Scientist: The target is the head-tail adaptor protein from Herbaspirillum.

Target sequence: MRAGQLNRLISLQRKVEAKNDDGDLSRSWSEVAKPWARKVDLAGRELESAMSISQEISVKFLVRYRTDVEQGMRIVLASESYHVIAALDKRGDRDELQIYCSKGLRDG

Starting binder sequence: QDFGGRVFIGLRGDQVLIIMPADLPEDEVVRRRLRGPDGEIVDVRVTRDSVEVRSSRPRRARVHDLDPPDDVIIAVDLEDANAPQ

Backbone model:
Amino acid sequence: MRAGQLNRLISLQRKVEAKNDDGDLSRSWSEVAKPWARKVDLAGRELESAMSISQEISVKFLVRYRTDVEQGMRIVLASESYHVIAALDKRGDRDELQIYCSKGLRDG
Amino acid sequence: QDFGGRVFIGLRGDQVLIIMPADLPEDEVVRRRLRGPDGEIVDVRVTRDSVEVRSSRPRRARVHDLDPPDDVIIAVDLEDANAPQ
């Protein structure tokens, strides 16, 4: 991986739930990190050949290897939200991490 | 855990999702036992050339695959074997 290929600053976020004093459930997102990333759209041929899969996975982000990416997290980039589905150390060398995402609801 | 490994195998509702590198070694075998919310047990065995899915419930499987240059992405939809088509 070339260092210059990581040209997007993303916000990696974890969901935080809490009850207030009235018992109401409050849900918010807490930022875990802002790593540099490369965004890869899985559109085009992949979308056509995997119509049912493409509603689940449409984007992947490449970052430097890290261990704090978990299911249920989201990535925010340029006011778009992406739900984290999976994260792989594809080469097995702990150099980069490929984070597979579905496109989430816009929540600005 | 699947996060941070070389192969991801997970159960989301009635779908088994598998993501692996296109160059997975020929002799590598990955096994997972997945638990559904109703206690269903789904056993998955993945190699470079094969995917086997077995459920503790009678299931009919529909397989979808996506083969990007560097990845293999496979979804196995599990349907109730007795449900109408």
């Amino acid at each position: 991986m070339r260092a210059g290929q990581l040209n997007r600053l993303i916000s990696l976020q974890r969901k935080v739930e809490a009850k207030n004093d009235d018992g109401d459930l409050s849900r918010s997102w807490s930022e875990v990190a802002k790593p540099w990333a490369r965004k890869v759209d899985l559109a085009g041929r992949e979308l056509e050949s995997a119509m049912s899969i493409s509603q689940e996975i449409s984007v992947k982000f490449l970052v430097r290897y890290r261990t704090d990416v978990e299911q249920g997290m989201r990535i925010v980039l340029a006011s778009e939200s992406y739900h984290v589905i999976a994260a792989l150390d594809k080469r097995g060398d702990r150099d980069e991490l490929q984070i597979y995402c579905s496109k989430g609801l816009r929540d600005g | 855990q699947d996060f941070g490994g070389r192969v991801f195998i997970g159960l989301r509702g009635d779908q088994v999702l598998i993501i692996m590198p296109a160059d997975l070694p020929e002799d590598e075998v990955v096994r997972r036992r997945l638990r559904g919310p109703d206690g269903e047990i789904v056993d998955v065995r993945v190699t470079r050339d094969s995917v086997e899915v077995r459920s503790s419930r009678p299931r009919r499987a529909r397989v979808h695959d996506l083969d990007p240059p560097d990845d293999v992405i496979i979804a196995v939809d599990l349907e109730d074997a007795n449900a109408p088509q």

Colleague: All the structures are computed, and each outcome comes from comparing predicted interfaces, not from measurement.

Scientist: The first step changes the binder's valine 7 to alanine. What happens?

Colleague: It is predicted to be harmless, but brings no gain, so the parent sequence keeps valine. This loop residue only grazes the target's Leu88, and alanine does the same. The two methyl groups it gives up probably contribute little to the interface.

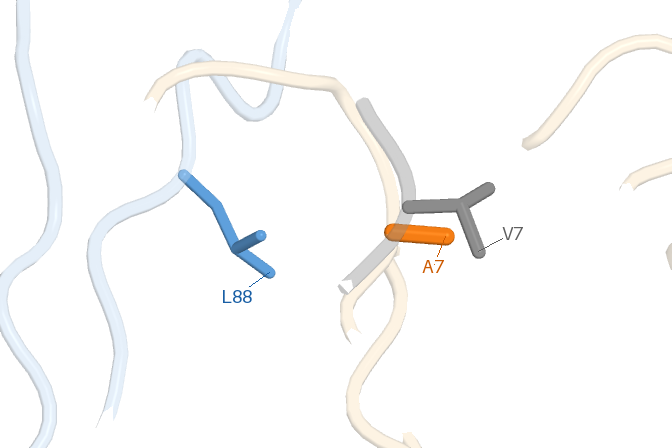
Valine 7 to alanine is shown beside target Leu88, with the old side chain gray, the new one orange and the target blue. These views use one predicted model apiece and draw its polar contacts as dashes; only those that persist from model to model count as bonds in the text.

Scientist: What about isoleucine 19 to glutamine together with leucine 66 to tyrosine?

Colleague: That pair is computed to be strongly unfavorable and is dropped. In the parent sequence, these strand residues rest on the target, Ile19 against Leu88 and Tyr100, and Leu66 against Glu46. The variant has no reliable placement. A polar amide may suit that hydrophobic patch poorly, or the tyrosine may be too bulky, but their effects can't be separated.

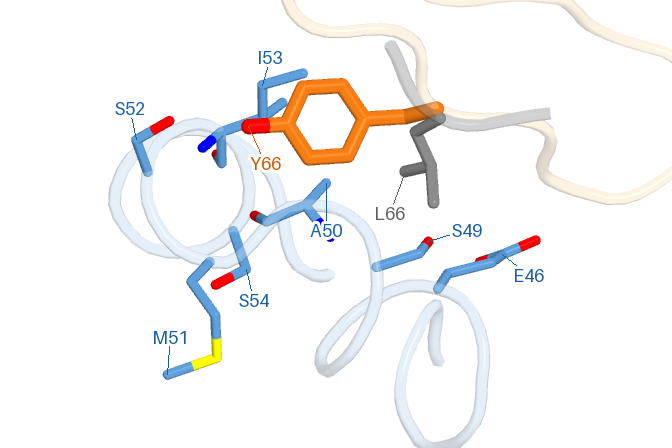
Leucine 66 to tyrosine is shown near target Glu46 and Ile53, with the variant laid onto the earlier design's pose.

Scientist: And arginine 6 to glutamine with aspartate 71 to methionine?

Colleague: Together they are predicted to be very harmful, so neither stays. The binder's Arg6, in a loop, hydrogen bonds to the backbone of target Lys90. Its Asp71, on a strand, forms a salt bridge with target Lys60 and a hydrogen bond with target Tyr100. Methionine can replace neither of the aspartate's bonds, which may matter, although the variant's pose is too uncertain to show what is lost.

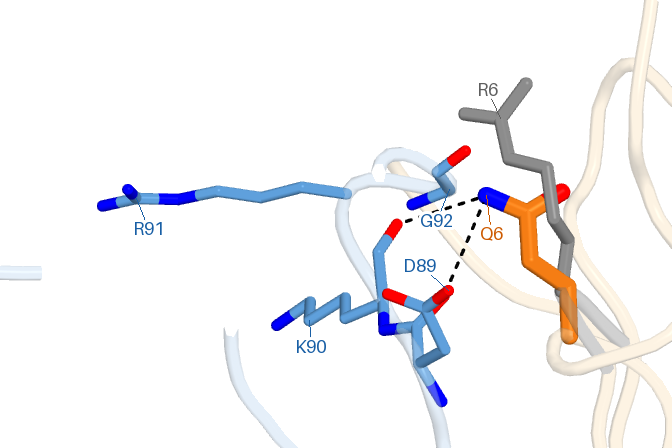
Arginine 6 to glutamine is shown with target Asp89, Lys90, Arg91 and Gly92.

Scientist: How do aspartate 65 to arginine and aspartate 70 to tyrosine fare?

Colleague: This step is predicted to be helpful, and both edits enter the parent sequence. On its strand, Asp65 only brushes target Ile53, while arginine also reaches lightly toward target Leu47 and Ala50. Loop position 70 gains a backbone hydrogen bond to target Lys90, and the binder's His64 gains a bond to the backbone of target Ser49. This step alone doesn't tell us which edit is responsible.

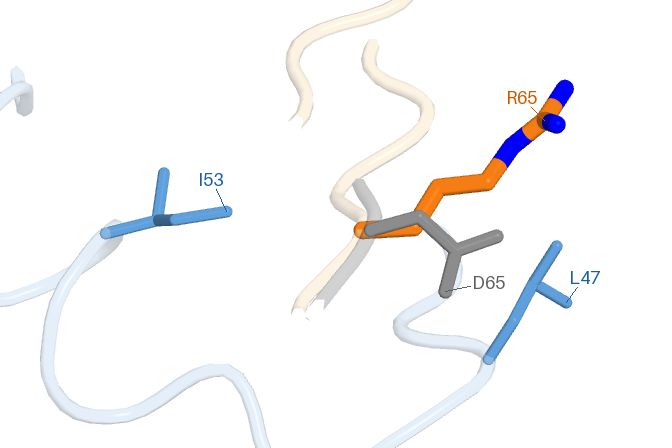
Aspartate 65 to arginine is shown with target Leu47 and Ile53.

Scientist: Next is isoleucine 73 to lysine.

Colleague: It is computed to be highly unfavorable, and isoleucine stays. This strand residue lies against the target's Ile53, and with lysine there is no dependable model of the complex. The likely problem is a charge placed against a hydrophobic surface, where it would shed water without compensation.

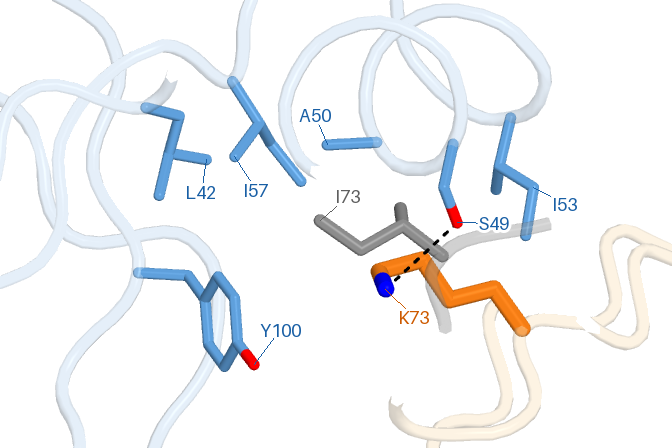
Isoleucine 73 to lysine is shown among target Leu42, Ile53, Ile57 and Tyr100.

Scientist: What does proline 68 to glycine do?

Colleague: The edit is predicted to be harmful and isn't kept. From its loop, proline sits against target Leu42, whereas glycine makes no lasting contact. The binder's His64 also loses its bond to target Ser49, although its Phe3 picks up target Ile85. Glycine probably costs both a hydrophobic contact and some loop stiffness.

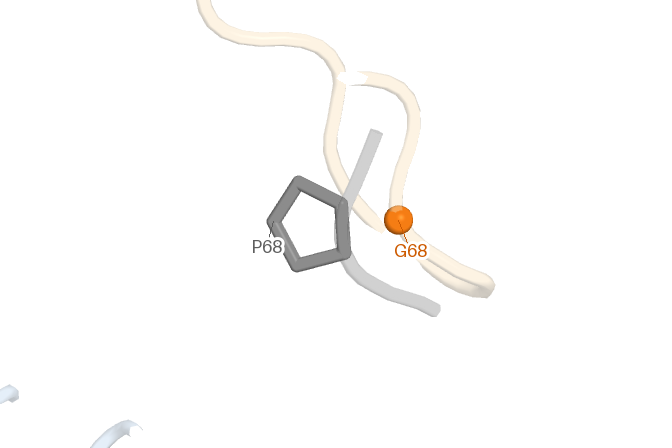
Proline 68 to glycine is shown with the old binder laid onto the new pose and no target residue close enough to draw.

Scientist: And glycine 4 to leucine?

Colleague: That is computed to be unfavorable, so glycine remains. In the parent sequence, this loop residue makes a backbone-to-backbone hydrogen bond with target Ala87. The leucine variant can't be placed with confidence. Such a close approach of two backbones may need glycine's small size or the angles it can adopt.

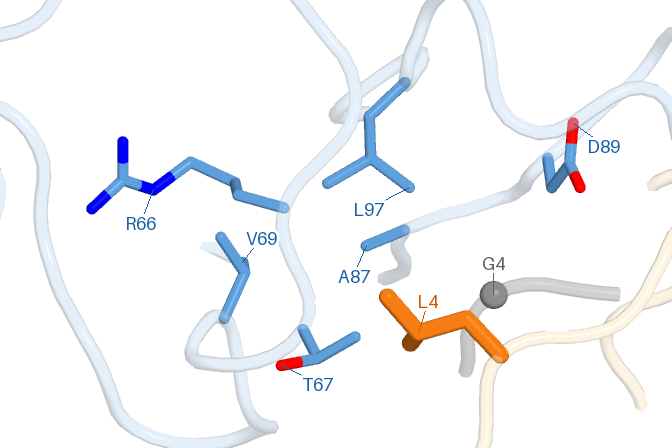
Glycine 4 to leucine is shown near target Val69, Ala87, Asp89 and Leu97.

Scientist: Suppose we take phenylalanine 3 to valine and arginine 6 to lysine.

Colleague: The combination is predicted to be harmful and is set aside. The binder's Phe3 reaches from its loop across target Val69, Glu70, Gln71, Val84, Ala86 and Ala87. Valine meets a smaller, shifted target patch of Thr67, Val69 and Leu97. Lysine keeps the charge at position 6 but loses the hydrogen bond to target Lys90. Either loss could contribute.

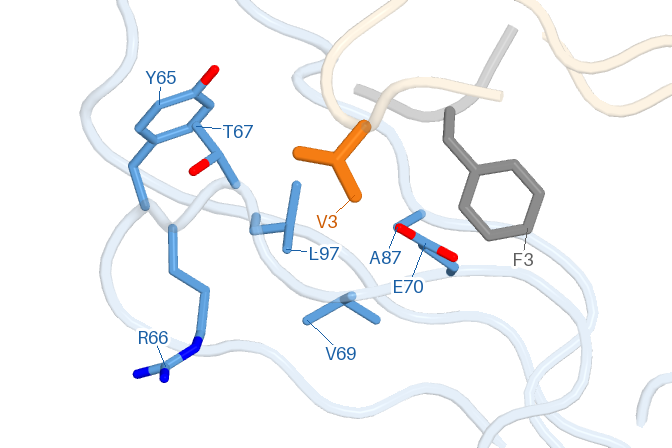
Phenylalanine 3 to valine is shown with target Thr67, Val69, Glu70, Ala87 and Leu97.

Scientist: What about glutamine 15 to arginine?

Colleague: It is computed to be favorable and joins the parent sequence. Glutamine at this strand position only skims the target's Ser52 and Glu56. Arginine hydrogen bonds to the serine and forms a salt bridge with the glutamate, so its extra reach and positive charge plausibly explain the gain.

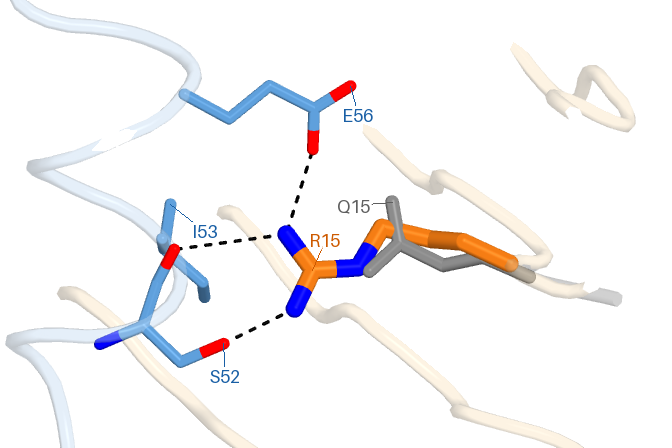
Glutamine 15 to arginine is shown with target Ser52, Ile53 and Glu56.

Scientist: How does arginine 6 to tyrosine compare?

Colleague: It is predicted to be harmless, with no advantage, and arginine stays. Tyrosine gives up the hydrogen bond to the backbone of target Lys90 and leans against that residue instead. Meanwhile, the backbone of the binder's Arg65 gains a bond to target Ser49. These changes may balance, which suggests that position 6 doesn't require a positive charge.

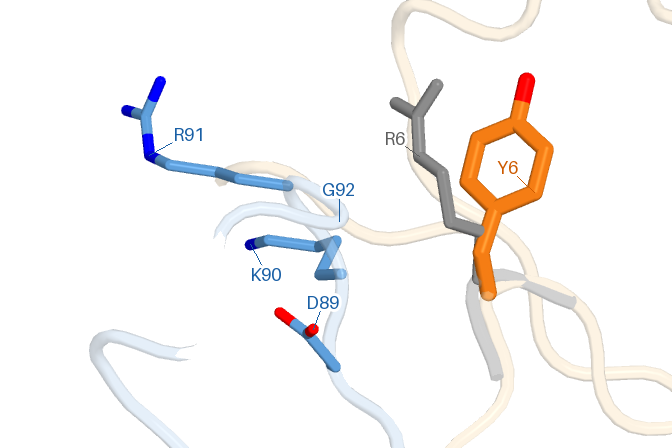
Arginine 6 to tyrosine is shown with target Asp89, Lys90, Arg91 and Gly92.

Scientist: Now tyrosine 70 to aspartate, which restores the starting residue.

Colleague: The reversal is predicted to be helpful and is carried forward. In the current parent sequence, Tyr70 has only a glancing contact with target Lys90, while aspartate hydrogen bonds to it through the binder's backbone. The binder's Ile19 also gains contact with target Ile57. A negative charge may suit the nearby lysine, but tyrosine makes the same backbone bond in an earlier step, so the contacts explain this only partly.

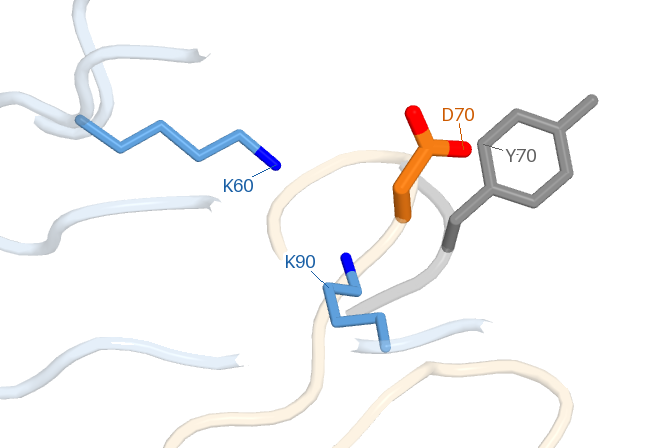
Tyrosine 70 to aspartate is shown with target Lys60 and Lys90.

Scientist: What happens with phenylalanine 3 to leucine?

Colleague: Leucine is computed to be unfavorable, and phenylalanine is retained. Of the target residues under the ring, leucine still covers Glu70, Ala86 and Ala87, but loses Val69, Gln71, Val84 and Ile85. Since this edit comes alone, it suggests that being hydrophobic isn't enough here and that the breadth of the ring matters.

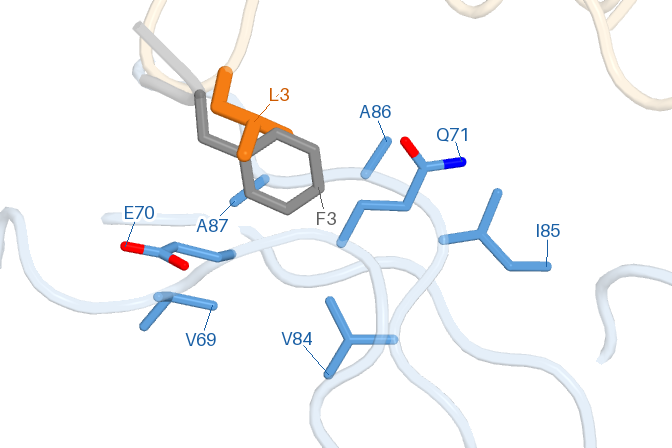
Phenylalanine 3 to leucine is shown against target Val69 through Gln71 and Val84 through Ala87.

Scientist: And proline 68 to leucine with alanine 75 to tyrosine?

Colleague: Together they are computed to be favorable, and both go into the parent sequence. Leucine keeps proline's contact with target Leu42. On the binder's last strand, Ala75 touches target Ile53, whereas tyrosine lies along target Gln55 and Glu56 and hydrogen bonds to the backbone of Glu56 and Ile57. The binder's Arg15 gains a bond to the backbone of target Ser54, while its Leu66 and Ile73 come away from target Ile53. The new bonds are a plausible cause, though neither edit appears alone.

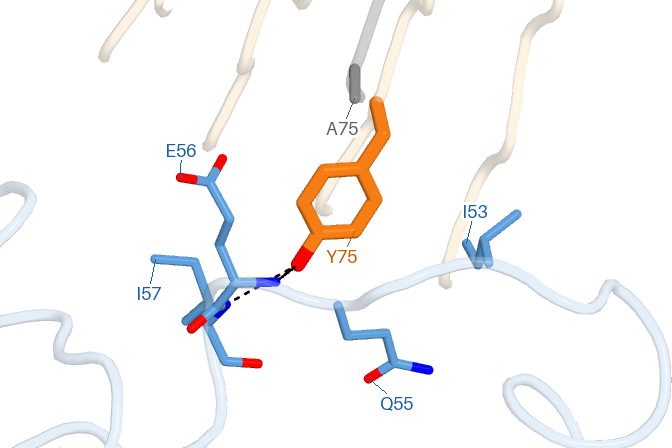
Alanine 75 to tyrosine is shown with target Ile53, Gln55, Glu56 and Ile57.

Scientist: At those same positions, what about leucine 68 to phenylalanine and tyrosine 75 to glutamate?

Colleague: This pair is predicted to be harmful and is dropped. Phenylalanine still meets target Leu42. Glutamate keeps the contact with target Gln55 and the bond to the backbone of target Glu56, but no longer rests on Glu56 or bonds to target Ile57. It also brings like charges close together. That may explain the decline, although the larger ring at 68 could share the blame.

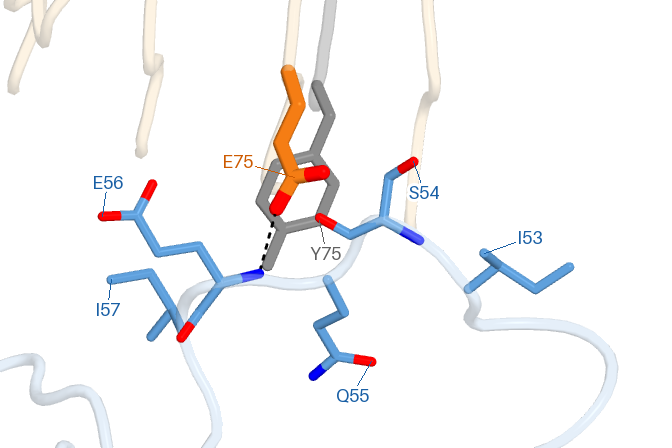
Tyrosine 75 to glutamate is shown beside the target loop from Ile53 to Ile57.

Scientist: What does aspartate 70 to tyrosine do in this parent sequence?

Colleague: Here it is computed to be neutral, so aspartate stays. Both residues hydrogen bond to target Lys90 through their backbone, which needs no particular side chain. The earlier preference for aspartate seems to depend on the rest of the binder.

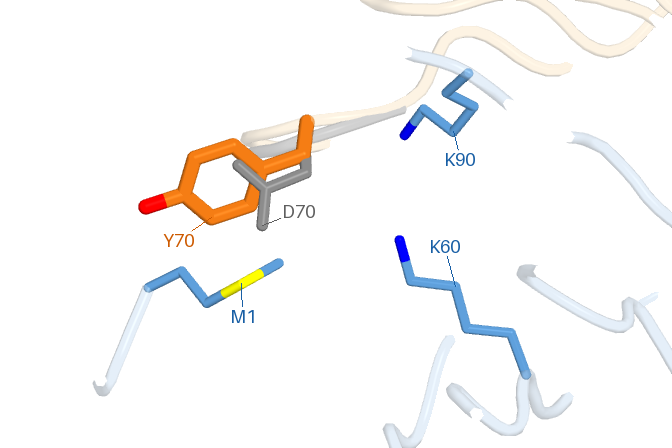
Aspartate 70 to tyrosine is shown with target Met1, Lys60 and Lys90.

Scientist: How about phenylalanine 3 to isoleucine plus tyrosine 75 to phenylalanine?

Colleague: They are predicted to be severely harmful, and neither is adopted. Isoleucine only grazes target Val69 and Ala87. Phenylalanine at 75 touches target Ile53, Glu56 and Ile57, but has no hydroxyl to bond with their backbone. The binder also shifts, losing the bond from its Gly4 to target Ala87 and a salt bridge from its Arg12 to target Glu56. Two anchors are probably weakened at once.

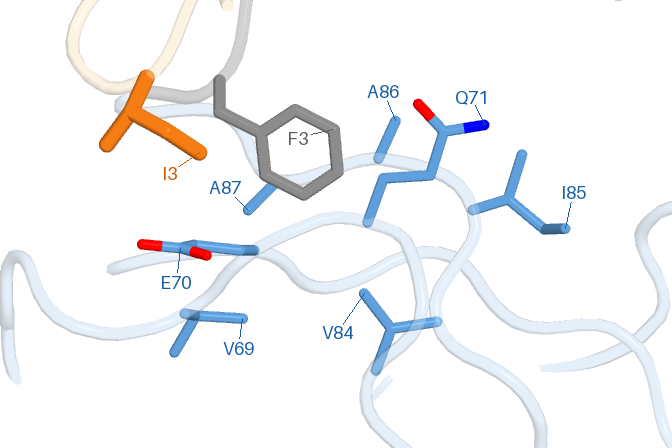
Phenylalanine 3 to isoleucine is shown with target Val69 through Gln71 and Val84 through Ala87.

Scientist: Next come phenylalanine 8 to isoleucine and proline 21 to aspartate.

Colleague: The step is computed to be strongly unfavorable, leaving the parent sequence unchanged. Both are strand positions. Isoleucine keeps the contact with target Ala86 and adds target Leu88, while aspartate sits against target Lys90 as proline does. Elsewhere, the binder's Phe3 loses target Ile85 and its Ile19 loses target Leu88. These modest changes don't explain so large a decline.

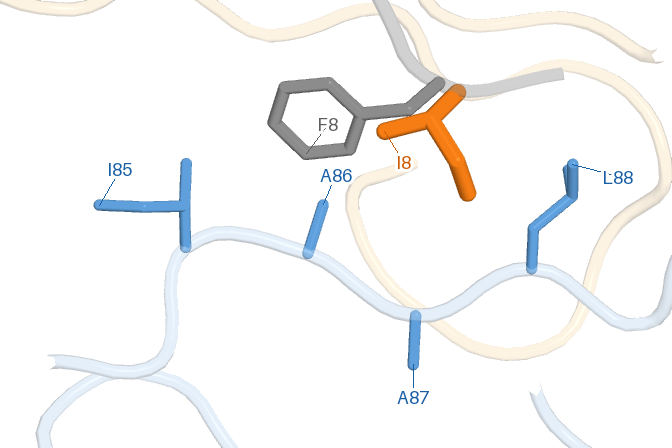
Phenylalanine 8 to isoleucine is shown along target Ile85, Ala86, Ala87 and Leu88.

Scientist: What of leucine 17 to threonine with tyrosine 75 to tryptophan?

Colleague: These edits are predicted to be very harmful and are left out. From its strand, Leu17 presses on target Ile57, which the shorter, more polar threonine hardly reaches. Tryptophan touches that isoleucine but makes neither of tyrosine's hydrogen bonds, and the binder's Arg15 loses its bond to target Ser54. Both edits may loosen the hold on the same target loop.

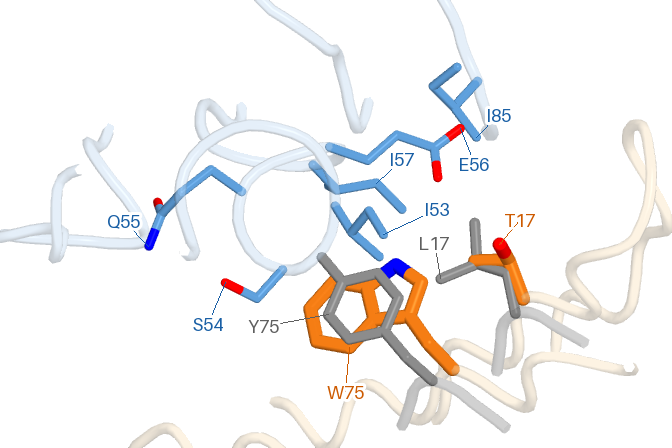
Tyrosine 75 to tryptophan and leucine 17 to threonine are shown with target Ile53 through Ile57 and Ile85.

Scientist: And arginine 15 to tyrosine with leucine 17 to phenylalanine?

Colleague: That combination is computed to be highly unfavorable and isn't carried forward. Tyrosine rests on target Ile53, giving up arginine's salt bridge to target Glu56 and its bond to target Ser54. Phenylalanine still contacts target Ile57, but the binder's Tyr75 loses its contact with target Gln55 and its bond to Glu56. The missing charge pair may be responsible, as may crowding by two new rings.

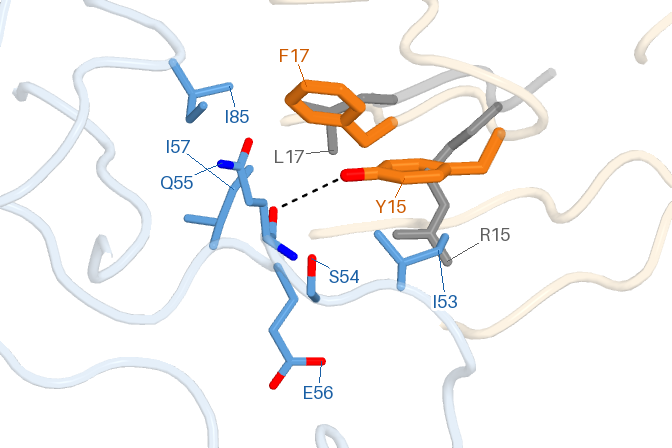
Arginine 15 to tyrosine and leucine 17 to phenylalanine are shown with target Ile53 through Ile57 and Ile85.

Scientist: Which variant ranks highest overall?

Colleague: It is the one carrying glutamine 15 to arginine, aspartate 65 to arginine, proline 68 to leucine and alanine 75 to tyrosine. It is predicted to be far better than the start, with a confidently modelled interface.

Its sequence is: QDFGGRVFIGLRGDRVLIIMPADLPEDEVVRRRLRGPDGEIVDVRVTRDSVEVRSSRPRRARVHRLDLPDDVIIYVDLEDANAPQ

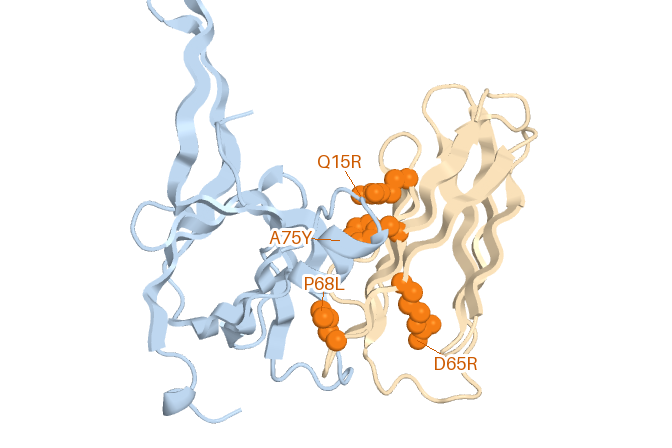
The whole final complex is shown with the target pale blue, the binder pale orange and the side chains that differ from the start as orange spheres.

Scientist: So what does this target want from a binder?

Colleague: The predictions favor two main anchors. One is the binder's opening loop, with the broad ring of Phe3 over the target patch around Val69 and Ala86, and Gly4 and Gly5 pairing with the target's backbone. The other holds the target loop from Ser54 to Ile57, using the binder's Arg12 and Arg15 for charge pairing and its Tyr75 for hydrogen bonds to the backbone.

They also favor hydrophobic side chains at binder positions 17, 19, 68 and 73, facing target Ile57, Leu88, Tyr100 and Leu42, and an aspartate at 71 near target Lys60. The evidence for 17, 19, 71 and 75 comes only from paired edits, as does the case for keeping the binder's Phe8, Pro21 and Arg65. Binder positions 6, 7 and 70 tolerate some change.

The predictions argue against smaller side chains at 3, bulk at 4, glycine at 68, a positive charge at 73, and replacements that give up the polar bonds at 15 or 75.